The target is an SIS domain-containing protein from Alteromonadaceae.

Target sequence: MQDLIKQSFTESIQSKIVAADMLADAIENAAQTIVNCLLQDKKVICCGDGIAYGVAATFTSMLVQPAGATRPSLPAVLLQGNNTQLSVSAGYNQAEYIYAEQLKIVAQPGDVLLVLASDPNNAVLTRTMEAAVANDMIIIAITGDDGGEVAGLISTNDIEIKIPANKPVRIVEVQQLIAHCLCDAIVNTLFPGSQ

Starting nanobody, numbered sequentially along the chain: QVQLVESGGGLVQAGGSLRLSCAASGRTFSIFAMGWFRQAPGKERESVAAILWNSGITHYADSVKGRFTISRDNSKNTVYLQMNSLKPEDTAVYYCAASDRVILRLSPDRDYWGQGTQVTVSS

Computed backbone of the complex, before any changes:
């Protein structure tokens, strides 16, 4: 049992060491992209699949509701399903469009879609990214493994942050750290000295 | 409510300089961005420069880059526009604007505006 626990820690540490060397520039570019988006009176729309949903929710919360800070809330929206939408979508074999339908209601050209993909082939996420392209959004996708179908939807103005890990739980552990880095960089840029 | 009062306009020869000031009063703790717009006779109002209150990040219209400098004095709730190398095309009413959002793209229908100050650049 302890060997399995230590192996999990070793894998997570190694993924983070490699990610720091490989992804620092992409993470900086993503933070700056979000800053530019916010300064143009636009917002960040966040989504995540499965266990990555929690990372998306945490990131959204850190921008909207700064604990103990005096700074204003920053505009961020979390895509989420509710029981009514899931029940209706399942009845019409359209459950994969639940986030895409929400996106179409709230998105404006120039908004940023932040996609947290623990499974980069997840159809809910790829339908959402297609809707983002149709709404002239900028996409920031944080993926793993080979980037899967998510990578195929990235254009030259978009940002892919591909984590060097292939287990979803290892990917999400790094995604959480990246989310904290993004929030810190955004807040430091907009409100120097507030942290 | 936020009130904005511009000053420093006037008549100047081409190649000259002017410094505009805009003092904010009222609920100034809610201001996170300020900027300058201008409107020439028969033309639409255009953005000139903007500055974020906390960070000091600035934006300039291409037509004024390198000639105009926006700055702020947070202790006086005042924003300045230093206008150098003035051209007759710079002749306009200059308006100060302030926003309670952290943005550089201010707009007349969402933000606070002053009454304006006339700048005339003679050839």
């Amino acid at each position: 049992m302890q060997d399995l626990i230590k192996q999990s820690f070793t894998e997570s540490i190694q993924s983070k060491i490699v990610a720091a060397d490989m992804l620092a520039d992409a993470i900086e570019n993503a933070a700056q992209t979000i800053v530019n988006c916010l300064l143009q009176d636009k917002k960040v729309i966040c989504c995540g699949d499965g266990i990555a949903y929690g990372v998306a929710a945490t990131f959204t919360s850190m921008l909207v509701q700064p604990a103990g800070a005096t700074r204003p809330s920053l505009p961020a929206v979390l895509l989420q399903g509710n029981n009514t939408q899931l029940s209706v979508s399942a009845g019409y074999n359209q459950a994969e469009y639940i986030y895409a339908e929400q996106l179409k209601i709230v998105a404006q050209p120039g908004d940023v879609l932040l996609v947290l993909a623990s499974d980069p082939n997840n159809a809910v996420l790829t339908r959402t990214m297609e809707a983002a392209v149709a709404n002239d959004m900028i996409i920031i996708a944080i993926t793993g493994d080979d980037g899967g179908e998510v990578a195929g939807l990235i254009s030259t103005n978009d940002i892919e942050i591909k984590i060097p890990a292939n287990k979803p739980v290892r990917i999400v552990e790094v995604q959480q750290l990246i989310a904290h880095c993004l929030c810190d960089a955004i807040v430091n840029t907009l409100f120097p000295g507030s942290q | 409510q936020v009130q904005l009062v511009e000053s420093g306009g006037g008549l100047v020869q081409a190649g000259g300089s002017l410094r505009l000031s805009c003092a904010a009063s009222g609920r100034t703790f809610s201001i996170f961005a300020m900027g300058w717009f201008r409107q020439a006779p028969g033309k639409e109002r255009e953005s000139v420069a903007a500055i974020l209150w906390n960070s000091g990040i600035t934006h300039y219209a291409d037509s004024v880059k390198g000639r105009f400098t926006i700055s702020r004095d947070n202790s006086k709730n005042t924003v300045y526009l230093q206008m150098n190398s003035l051209k007759p095309e710079d002749t306009a009413v200059y308006y100060c604007a302030a926003s309670d959002r952290v943005i550089l793209r201010l707009s007349p229908d969402r933000d606070y505006w002053g009454q304006g100050t006339q700048v005339t650049v003679s050839s």

The structures and binding changes here were all computed, and none was observed in an experiment.

The first variant, S55Q/R101Y, replaced the nanobody's S55, which rested on target P192 from CDR2, and R101, which formed a salt bridge with target D41 from CDR3. The predicted verdict was reduced binding. No reliable pose emerged. Losing the charge pair was a plausible cause, though this variant could not separate the swaps.

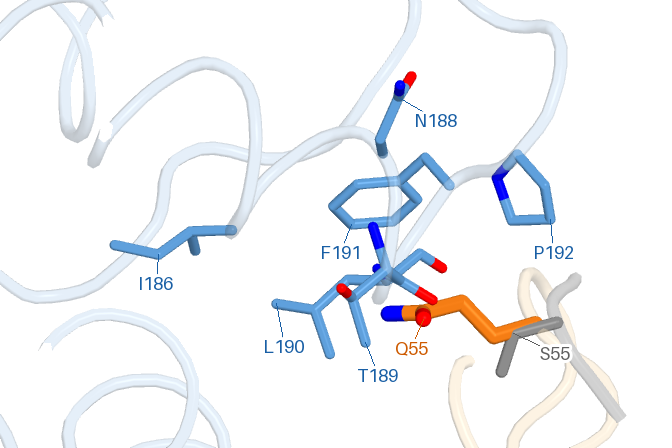
S55Q laid onto the incumbent's pose near target T189 to P192, with the old side chain gray, the new one orange and the target blue. Each close-up shows one of several predicted models, with close polar atoms joined by dashes; some don't hold up in repeat predictions, and the text doesn't count them.

F32L changed a CDR1 residue that lay against target P72. Versus the incumbent, still the starting design, this was probably an equally good binder, and it was not kept. Leucine also reached P72, suggesting that this nonpolar contact did not require an aromatic ring.

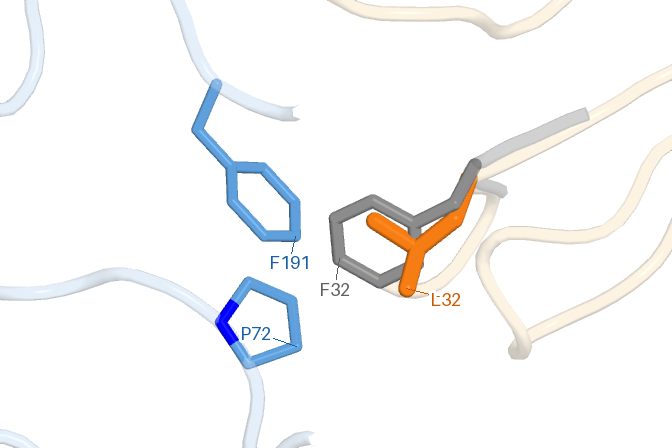
F32L with target P72 and F191.

R101Q revisited the arginine paired with target D41, this time alone. Our model suggested that it hindered recognition, and could not place the binder with confidence. Glutamine can donate hydrogen bonds but is neutral, like the earlier tyrosine, so the aspartate probably needed a positive partner here.

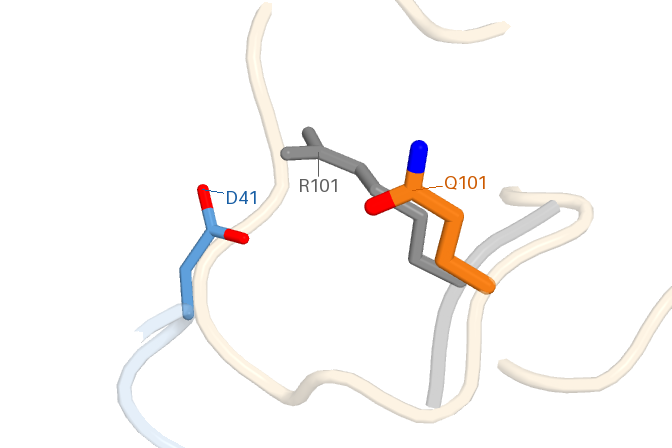
R101Q with target D41.

Next came L52S/I103G. In CDR2, L52 touched target L39, while I103 in CDR3 leaned on target D41. The pair was predicted to hurt binding, and the pose became uncertain. Both swaps removed nonpolar bulk, and glycine may have loosened the loop, but either could have been responsible.

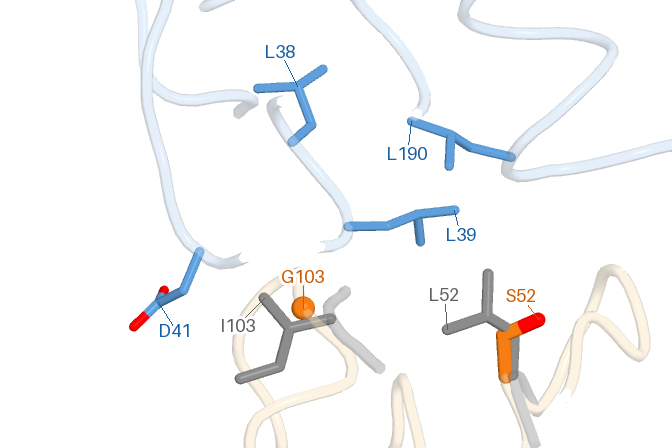
L52S/I103G with target L38, L39, D41 and L190.

R105T replaced a CDR3 arginine that lay against target Q40, close to the similarly charged target K42. The computed verdict was improved binding, and this variant became the incumbent. Threonine preserved the Q40 contact without bringing a positive charge near K42, which likely relieved repulsion.

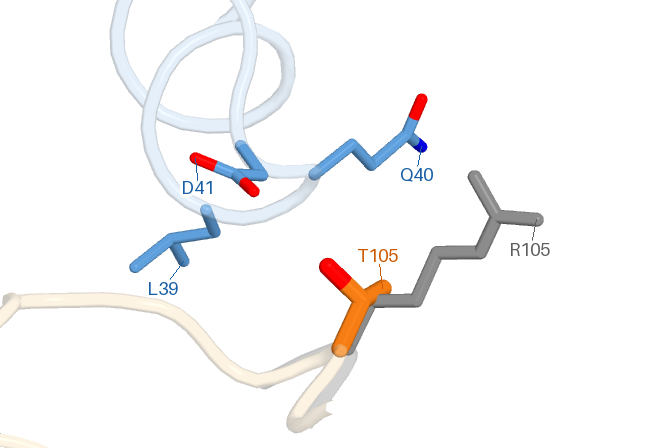
R105T with target L39, Q40 and D41.

R110K altered the other CDR3 arginine bridging to target D41. Against the R105T incumbent, it was expected to bind about equally well, so arginine stayed. Lysine formed the salt bridge too, suggesting that charge mattered more than the shape of the charged group.

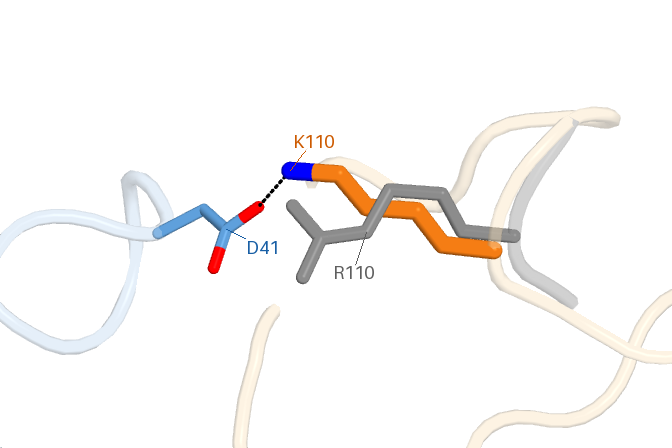
R110K with target D41.

R110N put asparagine in place of that same partner of D41. The model suggested that this severely hindered recognition, and offered no dependable pose. A short, neutral side chain cannot form a salt bridge. Together with the lysine result, this implied a need for positive charge with enough reach.

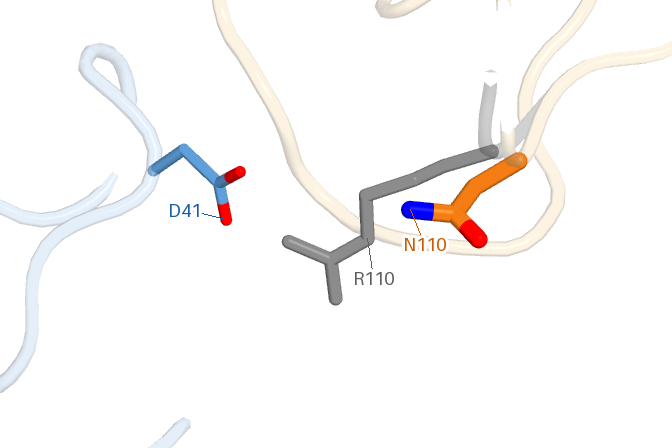
R110N laid onto the incumbent's pose, with target D41.

Then there was I103T, at the isoleucine resting on target D41. It helped predicted binding and joined R105T in the incumbent. Threonine kept that contact and added hydrogen bonds to the target backbone at L39 and D41. Nearby, the binder's V102 gained contact with target L74, and T105 gained a hydrogen bond to the L39 backbone. Threonine is branched like isoleucine, but its hydroxyl probably suited this exposed stretch of backbone better.

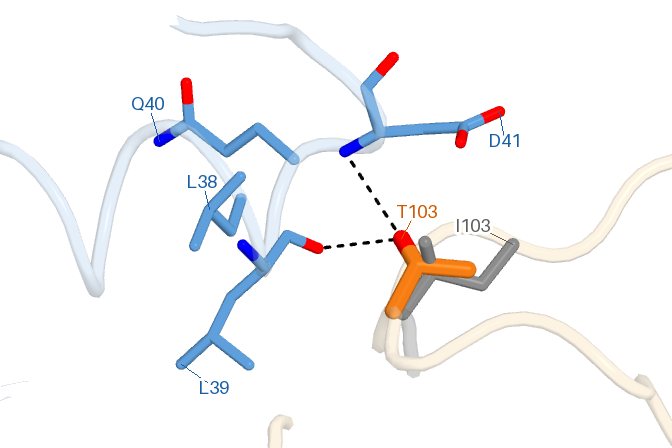
I103T with target L38 to D41.

W53L/N54S changed two CDR2 neighbors: W53 had no lasting target contact, and N54 touched target F191. The modelled verdict was improved binding, and both swaps were carried forward. L53 still made no consistent contact, while S54 stayed against F191 and hydrogen-bonded to the backbone of target L190. The binder's L52 now met L190, and its I57 met L39. The small serine may have let the loop settle closer, although removing the tryptophan could also have contributed.

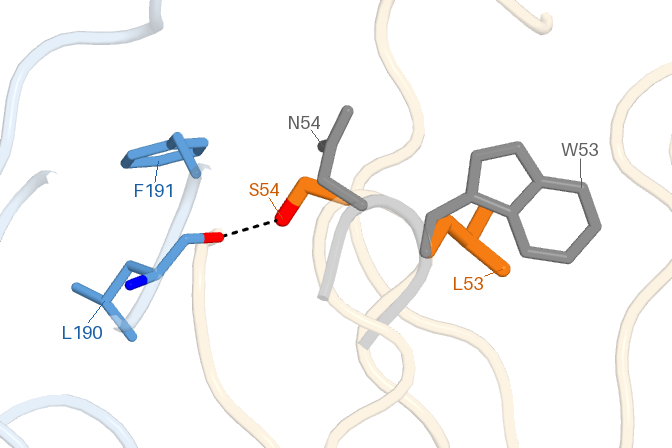
W53L/N54S with target L190 and F191.

F32R placed arginine where phenylalanine met target P72. Versus the updated incumbent, it was probably a far weaker binder. Arginine still touched P72, but L52 lost target L190, and T105 lost its hydrogen bonds to target L39. A charge beside the nonpolar proline may have shifted the whole nanobody.

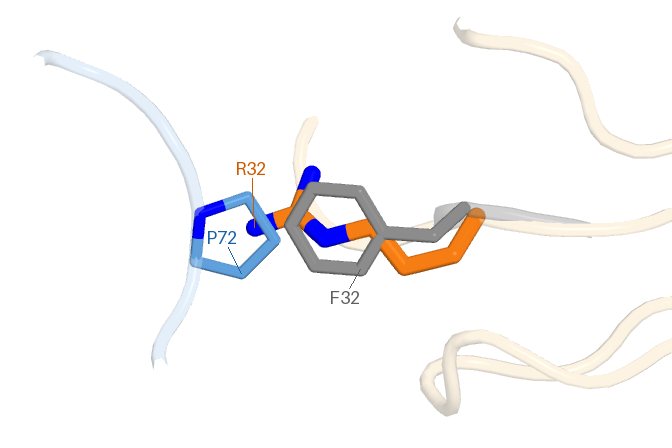
F32R with target P72.

L104M changed a CDR3 leucine that both nestled against target L39 and shared a backbone hydrogen bond with it. Our model suggested that recognition suffered greatly. Methionine retained both interactions, yet S55 lost contact with target L190, and T105 lost a hydrogen bond to the L39 backbone. Leucine's branched shape may have braced the interface better, though the contacts hardly explained so large a drop.

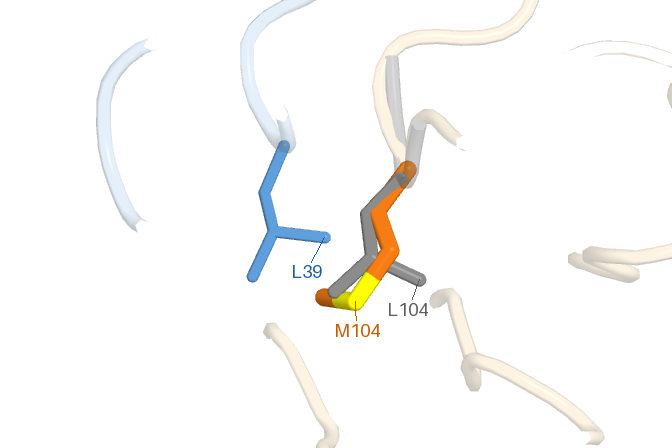
L104M with target L39.

V102W/L104M combined that methionine swap with a change to V102, which sat among target L74, L190 and F191. The pair hurt predicted binding badly. Tryptophan spread farther, also reaching target L38, L39, P72 and P75 and hydrogen-bonding to the L38 backbone. However, M104 traded its backbone bond with L39 for one to D41, L52 lost L190, and T103 and T105 each lost a hydrogen bond. Crowding was possible, but since L104M had fared so poorly alone, the clearer lesson was that these extra contacts did not rescue it.

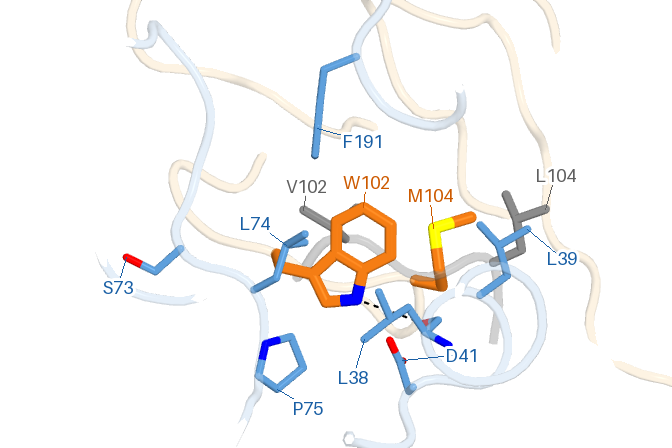
V102W/L104M with target L38, L39, D41, S73 to P75 and F191.

F32Y added a hydroxyl to the ring facing target P72. The computed verdict was essentially unchanged binding, and the incumbent kept phenylalanine. Tyrosine maintained the contact, so this position seemed to accept a range of uncharged, largely hydrophobic side chains.

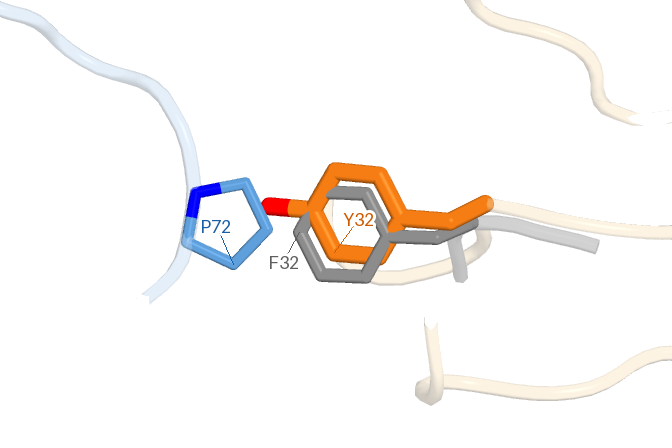
F32Y with target P72.

L52Y/S54T enlarged two CDR2 residues: L52 touched target L190, and S54 bonded to the L190 backbone while lying against target F191. Compared with the incumbent, this was probably a much weaker binder. Y52 reached L39 and L190 and bonded to the L190 backbone. T54 kept its hydrogen bond but moved from F191 to P192, while the binder's F32 picked up F191. Meanwhile, S55 lost L190, and T103 and T105 each lost a hydrogen bond to the target backbone. Added bulk from either swap may have pushed CDR3 out of position.

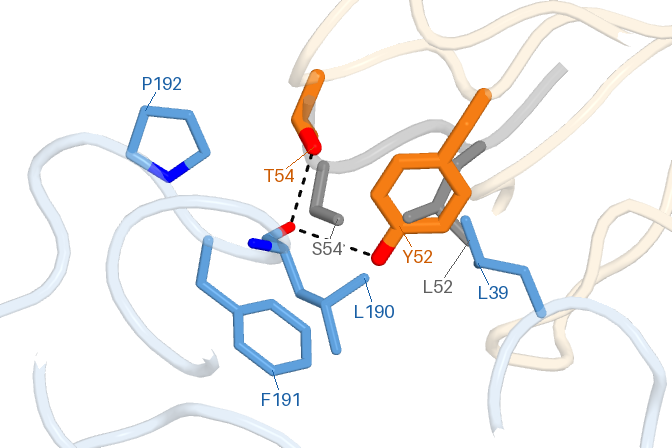
L52Y/S54T with target L39, L190, F191 and P192.

L52I/V102R replaced the leucine on target L190 and the valine among target L74, L190 and F191. The model suggested that this greatly hindered recognition, and no trustworthy pose was found. Putting arginine into a hydrophobic patch was the likelier problem, but neither swap was tested alone.

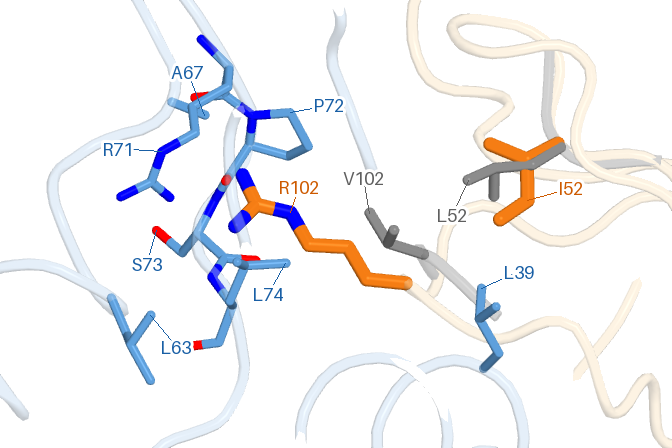
L52I/V102R laid onto the incumbent's pose, with target L39, L63, A67 and R71 to L74.

The best design overall carried W53L/N54S/I103T/R105T. It had a confidently modelled interface and was predicted to bind far better than the starting nanobody.

Final sequence: QVQLVESGGGLVQAGGSLRLSCAASGRTFSIFAMGWFRQAPGKERESVAAILLSSGITHYADSVKGRFTISRDNSKNTVYLQMNSLKPEDTAVYYCAASDRVTLTLSPDRDYWGQGTQVTVSS

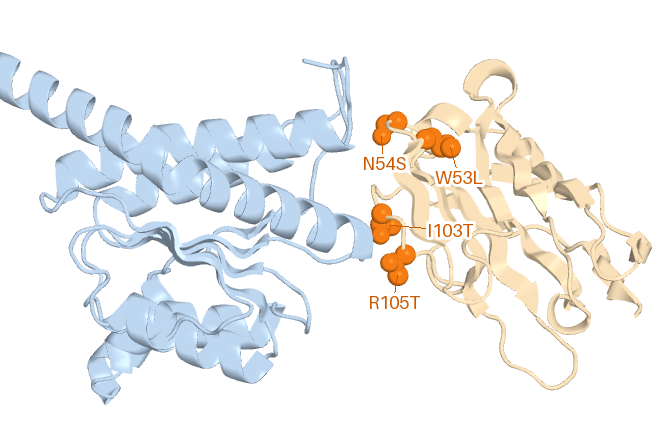
The final complex, with the target pale blue, the binder pale orange and the changed side chains as orange spheres.

For this target, the predictions favored a binder that answered D41 with positive charges: arginine at 101, and arginine or lysine at 110. Along target L39 to D41, they favored small hydrogen-bonding threonines at binder positions 103 and 105, flanking a leucine at 104. Against the hydrophobic patch of target L74, L190 and F191, the best design used compact residues, V102 and L52, with S54 bonding to the backbone, although those preferences rested on paired swaps. Opposite target P72, position 32 accepted phenylalanine, leucine or tyrosine.

The predictions argued against neutral residues at 101 or 110, arginine at 32, methionine at 104 and a positive charge near target K42. They also discouraged extra bulk that gained contacts while costing CDR3 its hydrogen bonds to the target backbone.